Designing a minibinder for a leaf beetle lectin domain

How can a small helical protein grip a surface that is partly oily and partly charged? The target, a C-type lectin domain-containing protein from Chrysomelinae, offers aromatic and aliphatic side chains interspersed with histidine, lysine and arginine. A binder must cover the greasy parts without stranding polar groups away from water. Every structure and outcome here is computed, and none is measured in a lab.

Target sequence: MLFDYIYHFKNSKNMVRVAIYQIYFLFLCSLTSTLVIATRKDEGWERVYANNITSVIPLHYYGGKSYYMGTHFRATYHQAIAFCEQIHMTLLSIRSYEENERIYKFIREASVGNEYWTSGTRLVDGFSWLWLPYGERIDYTNWSNGQPSDVNEKCLQLWVVNGKLHWNDRPCDVKFWFICERFDNANVGPSF

Starting binder: EEEEEEEEEEEERAAEIVERMLEEIGDEDMAEEVLFDFQFLREQGTDSEDVEDFFRRFERKIR

Structure prediction before any mutation:
């Protein structure tokens, strides 16, 4: 009824534009109400309990995941795994170009350093690159030129090179920043 | 005995950082983060130099 009125109010070309914008605006109001409820903000926080104490952890949201930027201390690969587990998360996996670009954005915003651990490793069998904890084969890759380069470097590190986020193999006992992830309830774990 | 003294000094420094965060900034959430992360580092047997770097990062946030 409102659309019918607007549709006929002006000349047909202008009224088609107005009707399209009004329909789009009404859908945007409905979608933004829904988006505000479901995607109200891309940042938040969560209270966690471990070590007989509680803490608040800041979170980023993207693509059905929550992320924690481990930027208070550098950790070995295994220490990073342990910390992520203490906050009920897992060490990062990157499954698409779009996710890689979003992680780069988070790294730039954190502004503490350019080198981060992921869960990627070939420790399990010495040669297959897998995302832990589920041992999924890595399909999407973004290795730096010439990487992976050394059979003794068995853990997957991110680094920022030439304004891009690329991947490198590194010794697992080197200390880097790290990123934890958790799949949101609607996307519990990687699907089978 | 030397290790025990180092641990006491680190605990006192962590407590000072927490106290300043509460008193000067009023940020209980950040104070909780310092305690949580410090306990993790202590349980991992982290080197004193890395614990020092951790303290310096939070101290810069207080000014």
């Amino acid at each position: 009824m409102l659309f019918d009125y607007i549709y006929h109010f002006k000349n047909s070309k202008n009224m088609v534009r107005v009707a399209i914008y009004q329909i789009y605006f009404l859908f945007l109001c409905s979608l933004t109400s829904t988006l505000v409820i479901a995607t109200r903000k891309d940042e938040g926080w969560e209270r966690v309990y471990a070590n007989n104490i509680t803490s608040v952890i800041p979170l980023h949201y993207y693509g059905g995941k929550s992320y924690y930027m481990g930027t208070h201390f550098r950790a070995t690969y295994h220490q990073a795994i342990a910390f992520c587990e203490q906050i009920h998360m897992t060490l990062l996996s990157i499954r698409s170009y779009e996710e890689n670009e979003r992680i780069y954005k988070f790294i730039r915003e954190a502004s503490v350093g350019n080198e981060y651990w992921t869960s990627g490793t070939r420790l399990v069998d010495g040669f297959s690159w897998l995302w832990l904890p589920y041992g999924e084969r890595i399909d999407y890759t973004n290795w730096s030129n010439g990487q992976p380069s050394d059979v003794n470097e068995k853990c997957l590190q991110l680094w920022v090179v030439n304004g891009k986020l690329h991947w490198n193999d590194r010794p697992c006992d080197v200390k880097f920043w790290f990123i934890c992830e958790r799949f949101d309830n609607a996307n519990v774990g990687p699907s089978f | 005995e030397e290790e025990e003294e180092e641990e006491e000094e680190e605990e006192e420094r962590a407590a000072e950082i927490v106290e300043r965060m509460l008193e000067e900034i009023g940020d209980e959430d950040m104070a909780e983060e310092v305690l949580f992360d410090f306990q993790f580092l202590r349980e991992q047997g982290t080197d004193s130099e890395d614990v020092e770097d951790f303290f310096r990062r939070f101290e810069r946030k207080i000014r």

The 63-residue binder meets the target with its second and third helices. Target residues are labelled as such, and all others are the binder's. Each trial makes its swaps on the running best, initially the starting design.

Is the variant with p.Asp29Thr, p.Glu32Met and p.Glu33Phe an improvement? No, it is predicted to be a large step backward. In helix 2, Asp29 rests on target Val56, Glu32 forms a salt bridge with target Arg47, and Glu33 grazes the surface near target Pro58. Removing three neighbouring negative charges may be too much at once, but the variant has no reliable placement from which to judge.

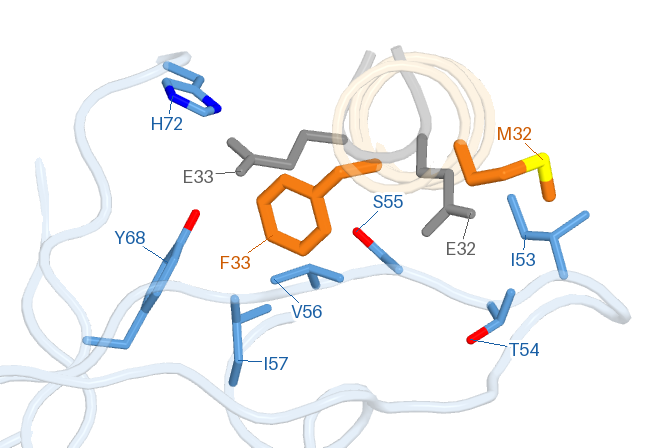
The p.Glu32Met and p.Glu33Phe swaps are overlaid on the earlier pose near target Ser55, Val56 and His72, with old side chains gray, new ones orange and target residues blue. These views use one predicted model apiece and draw its polar contacts as dashes; the text follows the consensus of the predictions, so the two can differ.

Do p.Phe36Ile, p.Asp37Asn and p.Glu43Leu weaken binding? Yes, they are predicted to. The Phe36 ring in helix 2 lies against target Val48, Ala50, Ile53, Ser55, Phe83 and Ile87, whereas Ile36 reaches only target Ile53. Asn37 hydrogen bonds to target Tyr68 instead of target His72, Leu43 loses glutamate's faint contacts, and the binder sits differently. A smaller, branched side chain probably covers the ring's broad patch poorly.

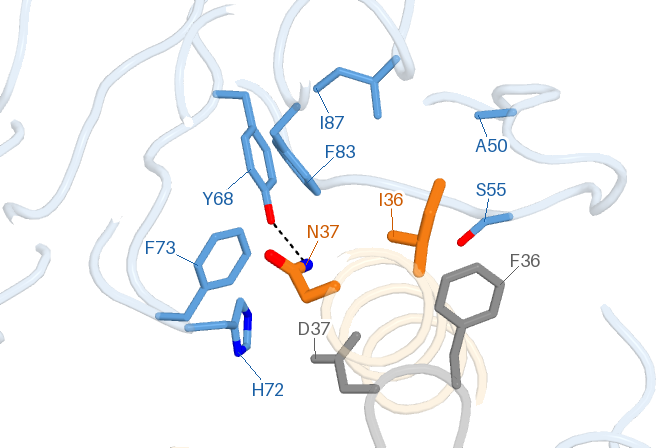
The p.Phe36Ile and p.Asp37Asn swaps appear near target Tyr68, His72 and Phe83, with the old binder overlaid on the new pose.

Say we introduce p.Leu41Asp, p.Asp53Glu and p.Arg57Tyr. Gain, loss, or no real change? A large predicted loss, with no dependable pose. Leu41 in helix 2 covers target Phe73. In helix 3, Asp53 brushes target Arg74, and Arg57 lies along target His72 and Trp177. Putting a carboxylate where leucine meets an aromatic face is a plausible culprit, since it must shed water for little return.

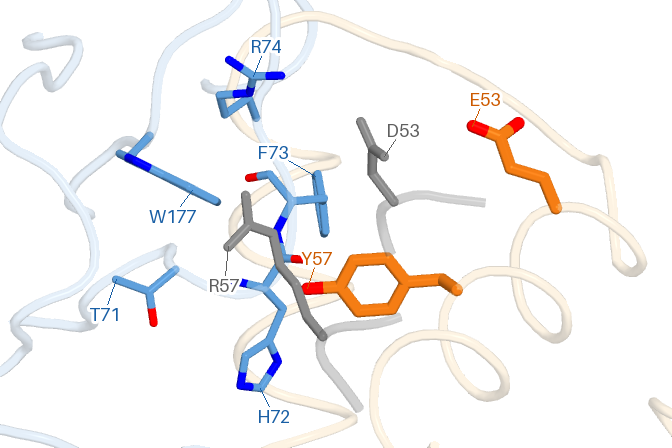
The p.Arg57Tyr and p.Asp53Glu swaps are overlaid on the earlier pose near target His72, Arg74 and Trp177.

Are p.Gln39Tyr, p.Arg57Asp and p.Phe58Thr harmful or helpful? Very harmful, the prediction says, and the binder finds no settled position. Gln39 in helix 2 leans on target Ile53, while Arg57 and Phe58 both contact target His72. Short aspartate and threonine side chains may leave that histidine uncovered.

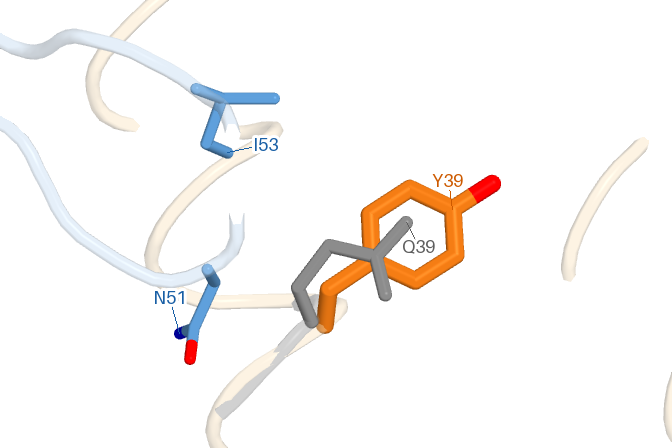
The p.Gln39Tyr swap is overlaid on the earlier pose beside target Asn51 and Ile53.

Would p.Glu32Gln and p.Phe36Tyr disrupt binding? Yes, modelled binding is badly disrupted, leaving no trustworthy pose. Both swaps look mild, but glutamine lacks the charge that pairs with target Arg47, and tyrosine brings a hydroxyl to the mostly nonpolar patch around target Ile53. Either could contribute.

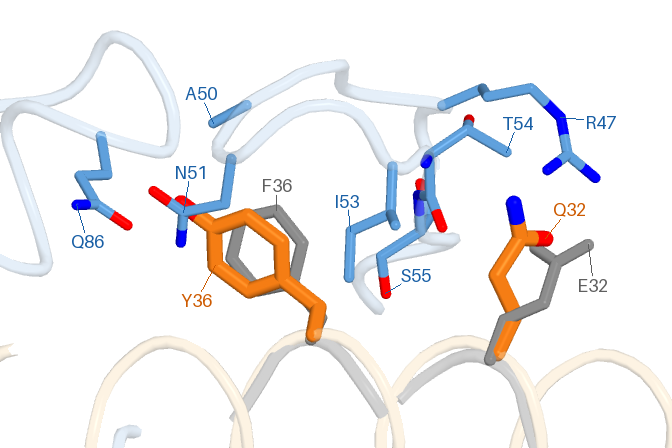
The p.Phe36Tyr and p.Glu32Gln swaps are overlaid on the earlier pose near target Arg47, Ala50 and Ile53.

What is the likely effect of p.Thr46Phe with p.Arg63Gln? Likely a large gain in predicted binding, and both swaps join the running best. Thr46, in the loop between helices 2 and 3, only skims target Gln79 and Lys175. Phe46 settles against target Phe73, Ala75 and Gln79, although Lys61 loses its hydrogen bond to target His72. Position 63 makes no lasting contact either way, so the added nonpolar packing is the likelier explanation.

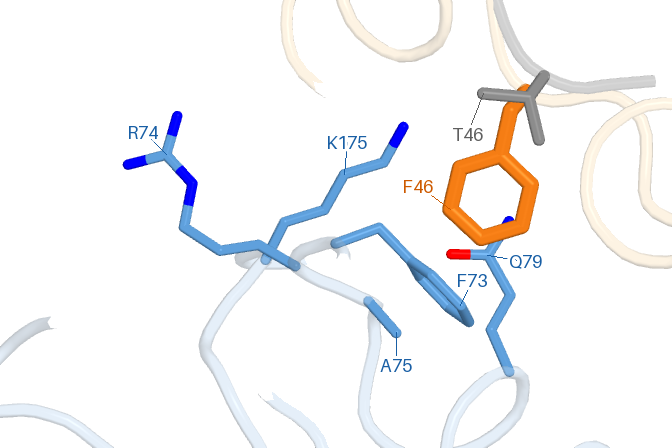
The p.Thr46Phe swap is shown beside target Phe73, Ala75 and Gln79.

Do p.Asp37Leu and p.Phe46Thr improve on the running best? No, predicted binding falls sharply, and no convincing pose emerges. Leucine cannot make Asp37's hydrogen bond to target His72, and threonine removes the loop's ring from target Phe73. Undoing Phe46 clouds any verdict on position 37.

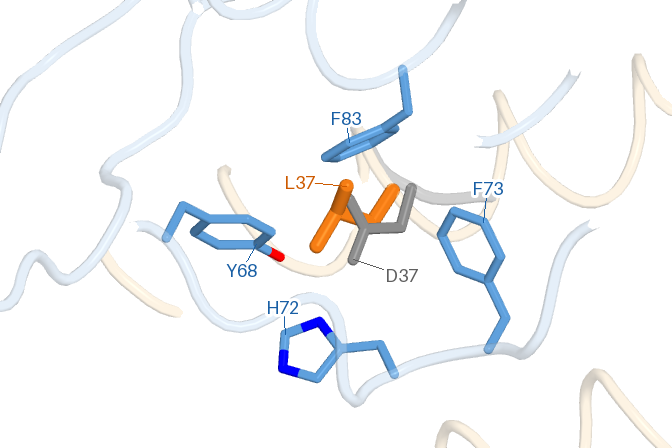
The p.Asp37Leu swap is overlaid on the earlier pose near target Tyr68, His72 and Phe73.

Do p.Ala15Glu, p.Leu22Val and p.Asp29Asn weaken binding? No, they are predicted to strengthen it, and all are carried forward. In helix 1, the longer Glu15 reaches target Met15, while position 22 stays clear of the target. Asn29 keeps the contact with target Val56 without carrying a charge, which may suit that nonpolar neighbour. The pose shifts and Phe36 leaves target Val48, so the contacts give no clear cause.

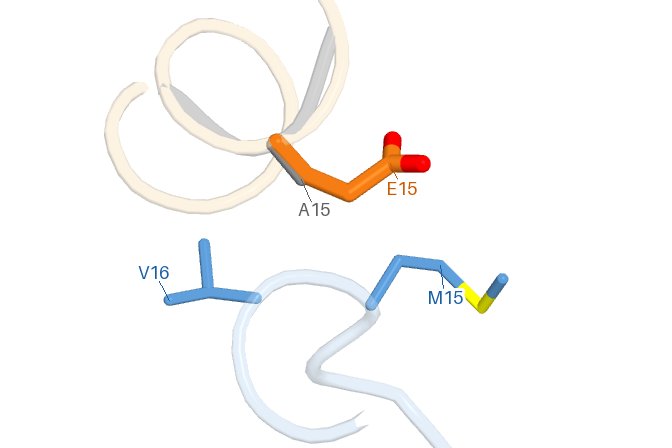
The p.Ala15Glu swap appears near target Met15 and Val16, with the old binder overlaid on the new pose.

Suppose we make p.Gln39Gly and p.Phe54Met. Gain, loss, or little change? A heavy loss in the model. Gln39 now hydrogen bonds to the backbone of target Asn51 and touches target Ile53; glycine trades these for a backbone bond to target Tyr49. In helix 3, Phe54 spans target His72 and Phe73. Met54 retains the histidine, adding a backbone bond, but loses the phenylalanine. As the binder shifts, Phe36 leaves target Ala50 and Ser55 for target Tyr49. The new bonds seem not to repay the lost packing, and glycine may loosen the helix.

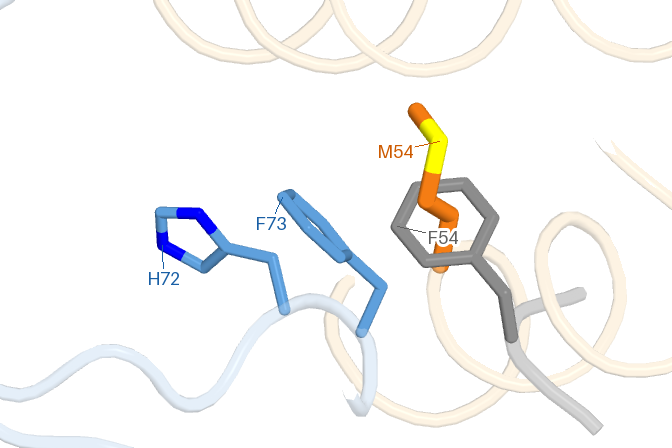
The p.Phe54Met swap is shown beside target His72 and Phe73.

Are p.Glu32Ala, p.Asp37Thr and p.Phe54Met harmful or helpful? Strongly harmful, by prediction. Ala32 gives up the salt bridge to target Arg47, Thr37 touches target Phe73 but loses the bond to target His72, and Met54 keeps only a backbone bond to that histidine. The binder adopts a different pose, perhaps because several holds loosen together.

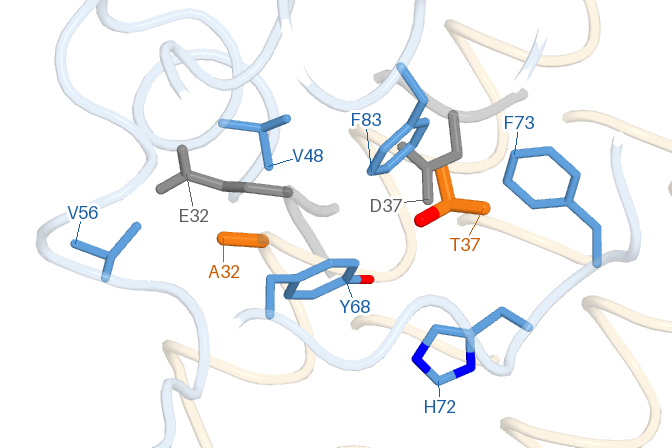
The p.Glu32Ala and p.Asp37Thr swaps appear near target Val48, His72 and Phe73, with the old binder overlaid on the new pose.

Would p.Glu33Leu, p.Gln39Gly and p.Phe54Met disrupt binding? Yes, severely in the model, which cannot place the binder with confidence. Glu33 lies against target His72, and leucine removes its charge. The other two swaps already fared badly together, so this says little about Leu33.

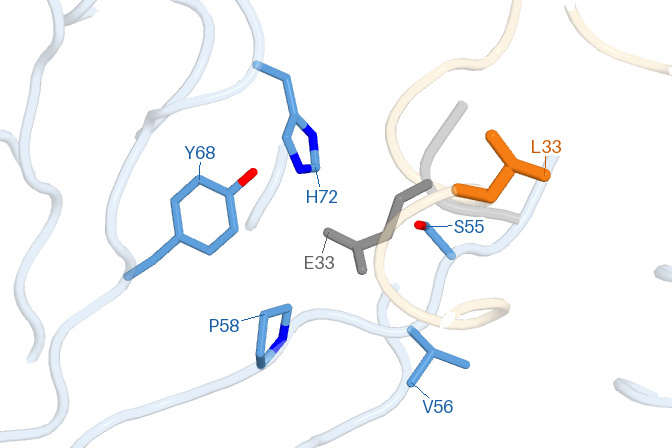
The p.Glu33Leu swap is overlaid on the earlier pose near target Val56, Pro58 and His72.

What should we expect from p.Phe36Met, p.Asp50Asn and p.Phe58Tyr? Likely a large loss of computed binding. Met36 keeps target Ser55 and Ile87 and finds target Ile57, but leaves target Ala50, Ile53 and Phe83. In helix 3, neutral Asn50 forfeits the salt bridge to target Lys175, and Tyr58 drifts off target His72. The shifted binder gains contacts around positions 30 to 33, but Phe46 loses its packing, which probably adds to the cost.

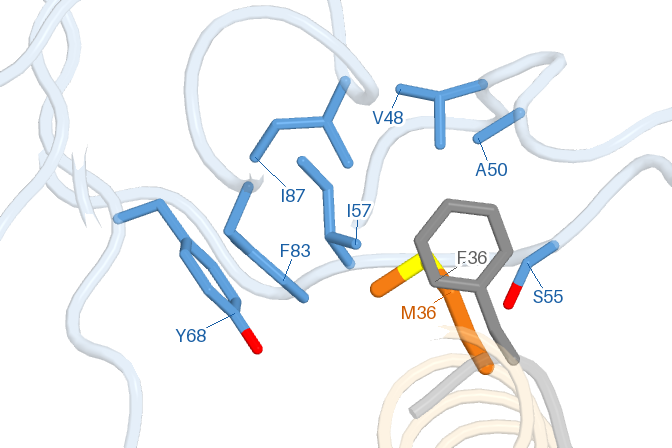
The p.Phe36Met swap is shown among target Ser55, Ile57, Phe83 and Ile87.

Is the variant with p.Phe40Leu and p.Phe54Gln an improvement? No, it is predicted to be far worse, and its placement is uncertain. Phe40 in helix 2 nestles against target Phe73, Ala82, Phe83 and Gln86, and Phe54 also meets target Phe73. Smaller leucine and polar glutamine would presumably thin this aromatic cluster.

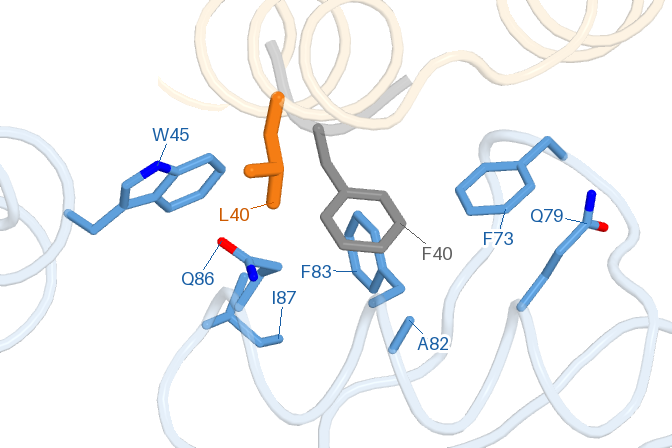
The p.Phe40Leu swap is shown near target Phe73, Ala82, Phe83 and Gln86.

Do p.Glu19Arg, p.Glu33Leu and p.Asp47Pro weaken binding? No, predicted binding improves, and all three enter the running best. Leu33 keeps target His72 and adds target Pro58, a fitting nonpolar partner. Arg19 in helix 1 makes no steady contact, and Pro47 just grazes target Lys175, though it may stiffen its loop. With a shift in pose, Met30 gains target Trp45 and His72, while Asp37 leaves target Phe83 and Glu43 loses a hydrogen bond to target Asn51. Leu33 is an appealing explanation, but it is not tested alone.

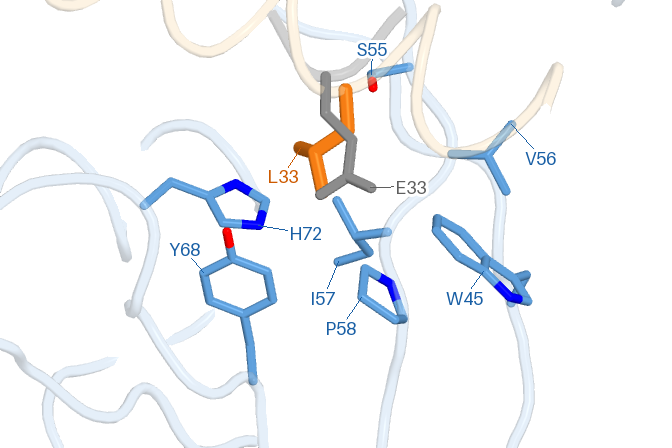
The p.Glu33Leu swap is shown with target Trp45, Pro58 and His72.

Say we try p.Glu12Ala and p.Glu32Ala. Gain, loss, or no real change? No real change in predicted binding, so the running best stands. In helix 1, position 12 loses only a fleeting contact with target Lys10. Ala32 surrenders the salt bridge to target Arg47 but rests on target Val48. The binder shifts, losing contacts with target Trp45 and Ala50 while Leu33 gains target Tyr68 and Leu35 gains target Tyr49. The bridge appears dispensable here, perhaps because new packing compensates.

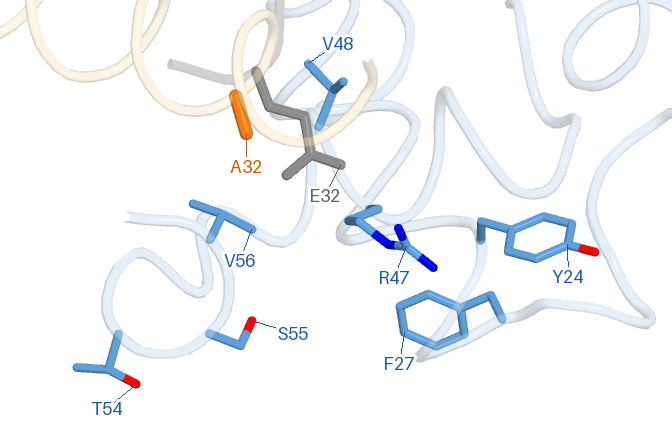
The p.Glu32Ala swap is shown near target Arg47, Val48 and Ser55.

Are p.Glu28Asp, p.Phe46Ile and p.Phe54Met harmful or helpful? Very harmful, apparently, with no credible predicted pose. Glu28 in helix 2 touches target Phe27, Phe46 covers target Phe73 and Gln79, and Phe54 meets target His72. Aspartate shortens the first reach, and the other replacements, though greasy, lack the flat faces that may matter here.

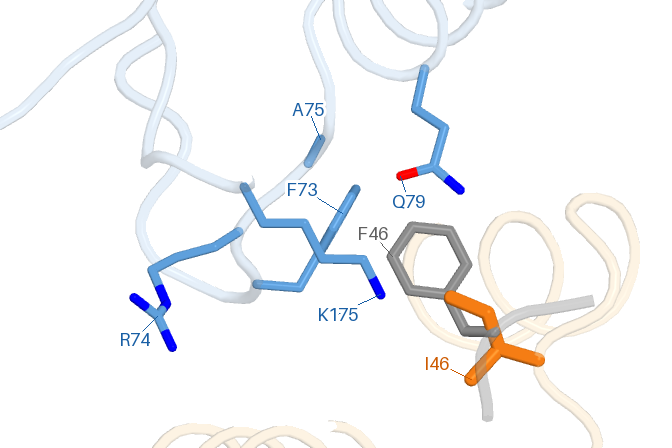
The p.Phe46Ile swap is shown beside target Phe73, Ala75 and Gln79.

Would p.Glu15Asp, p.Phe40Met and p.Phe54Trp disrupt binding? Yes, modelled binding drops steeply, and the pose is unresolved. Glu15 now scarcely reaches target Phe9, so shortening it seems the least likely cause. Flexible methionine may fill Phe40's place between target Phe73 and Phe83 poorly, and tryptophan may be too bulky beside target His72.

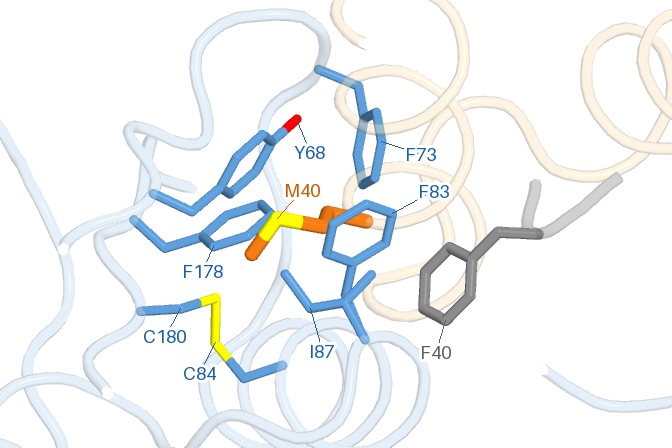
The p.Phe40Met swap is overlaid on the earlier pose near target Phe73, Phe83 and Ile87.

The best design overall carries p.Ala15Glu, p.Glu19Arg, p.Leu22Val, p.Asp29Asn, p.Glu33Leu, p.Thr46Phe, p.Asp47Pro and p.Arg63Gln. It is predicted to bind far better than the start, with a confidently modelled interface.

Final binder: EEEEEEEEEEEERAEEIVRRMVEEIGDENMAELVLFDFQFLREQGFPSEDVEDFFRRFERKIQ

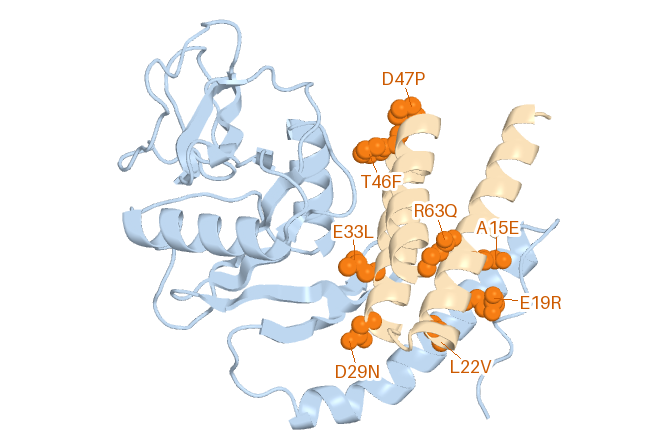
The final complex shows the target in pale blue and the binder in pale orange, with side chains that differ from the start as orange spheres.

So what does this target want? The predictions favor a core of phenylalanines: Phe36 on the patch around target Ile53 and Ile87, Phe40 against target Phe73 and Phe83, Phe46 on target Phe73 and Gln79, and Phe54 and Phe58 at target His72. They also favor leucine at 33 beside target Pro58 and at 41 beside target Phe73, with the long Arg57 along target Trp177.

Among polar residues, the favored designs keep Asp37 hydrogen bonded to target His72, Asp50 paired with target Lys175, and Gln39 against target Ile53. Glu32's pairing with target Arg47 looks negotiable. The predictions discourage shrinking the core rings, adding hydroxyls to them, placing a charge at 41 or putting glycine at 39. Every variant that replaces a core phenylalanine fares worse, although the swaps always come in groups, so each position's share remains an inference.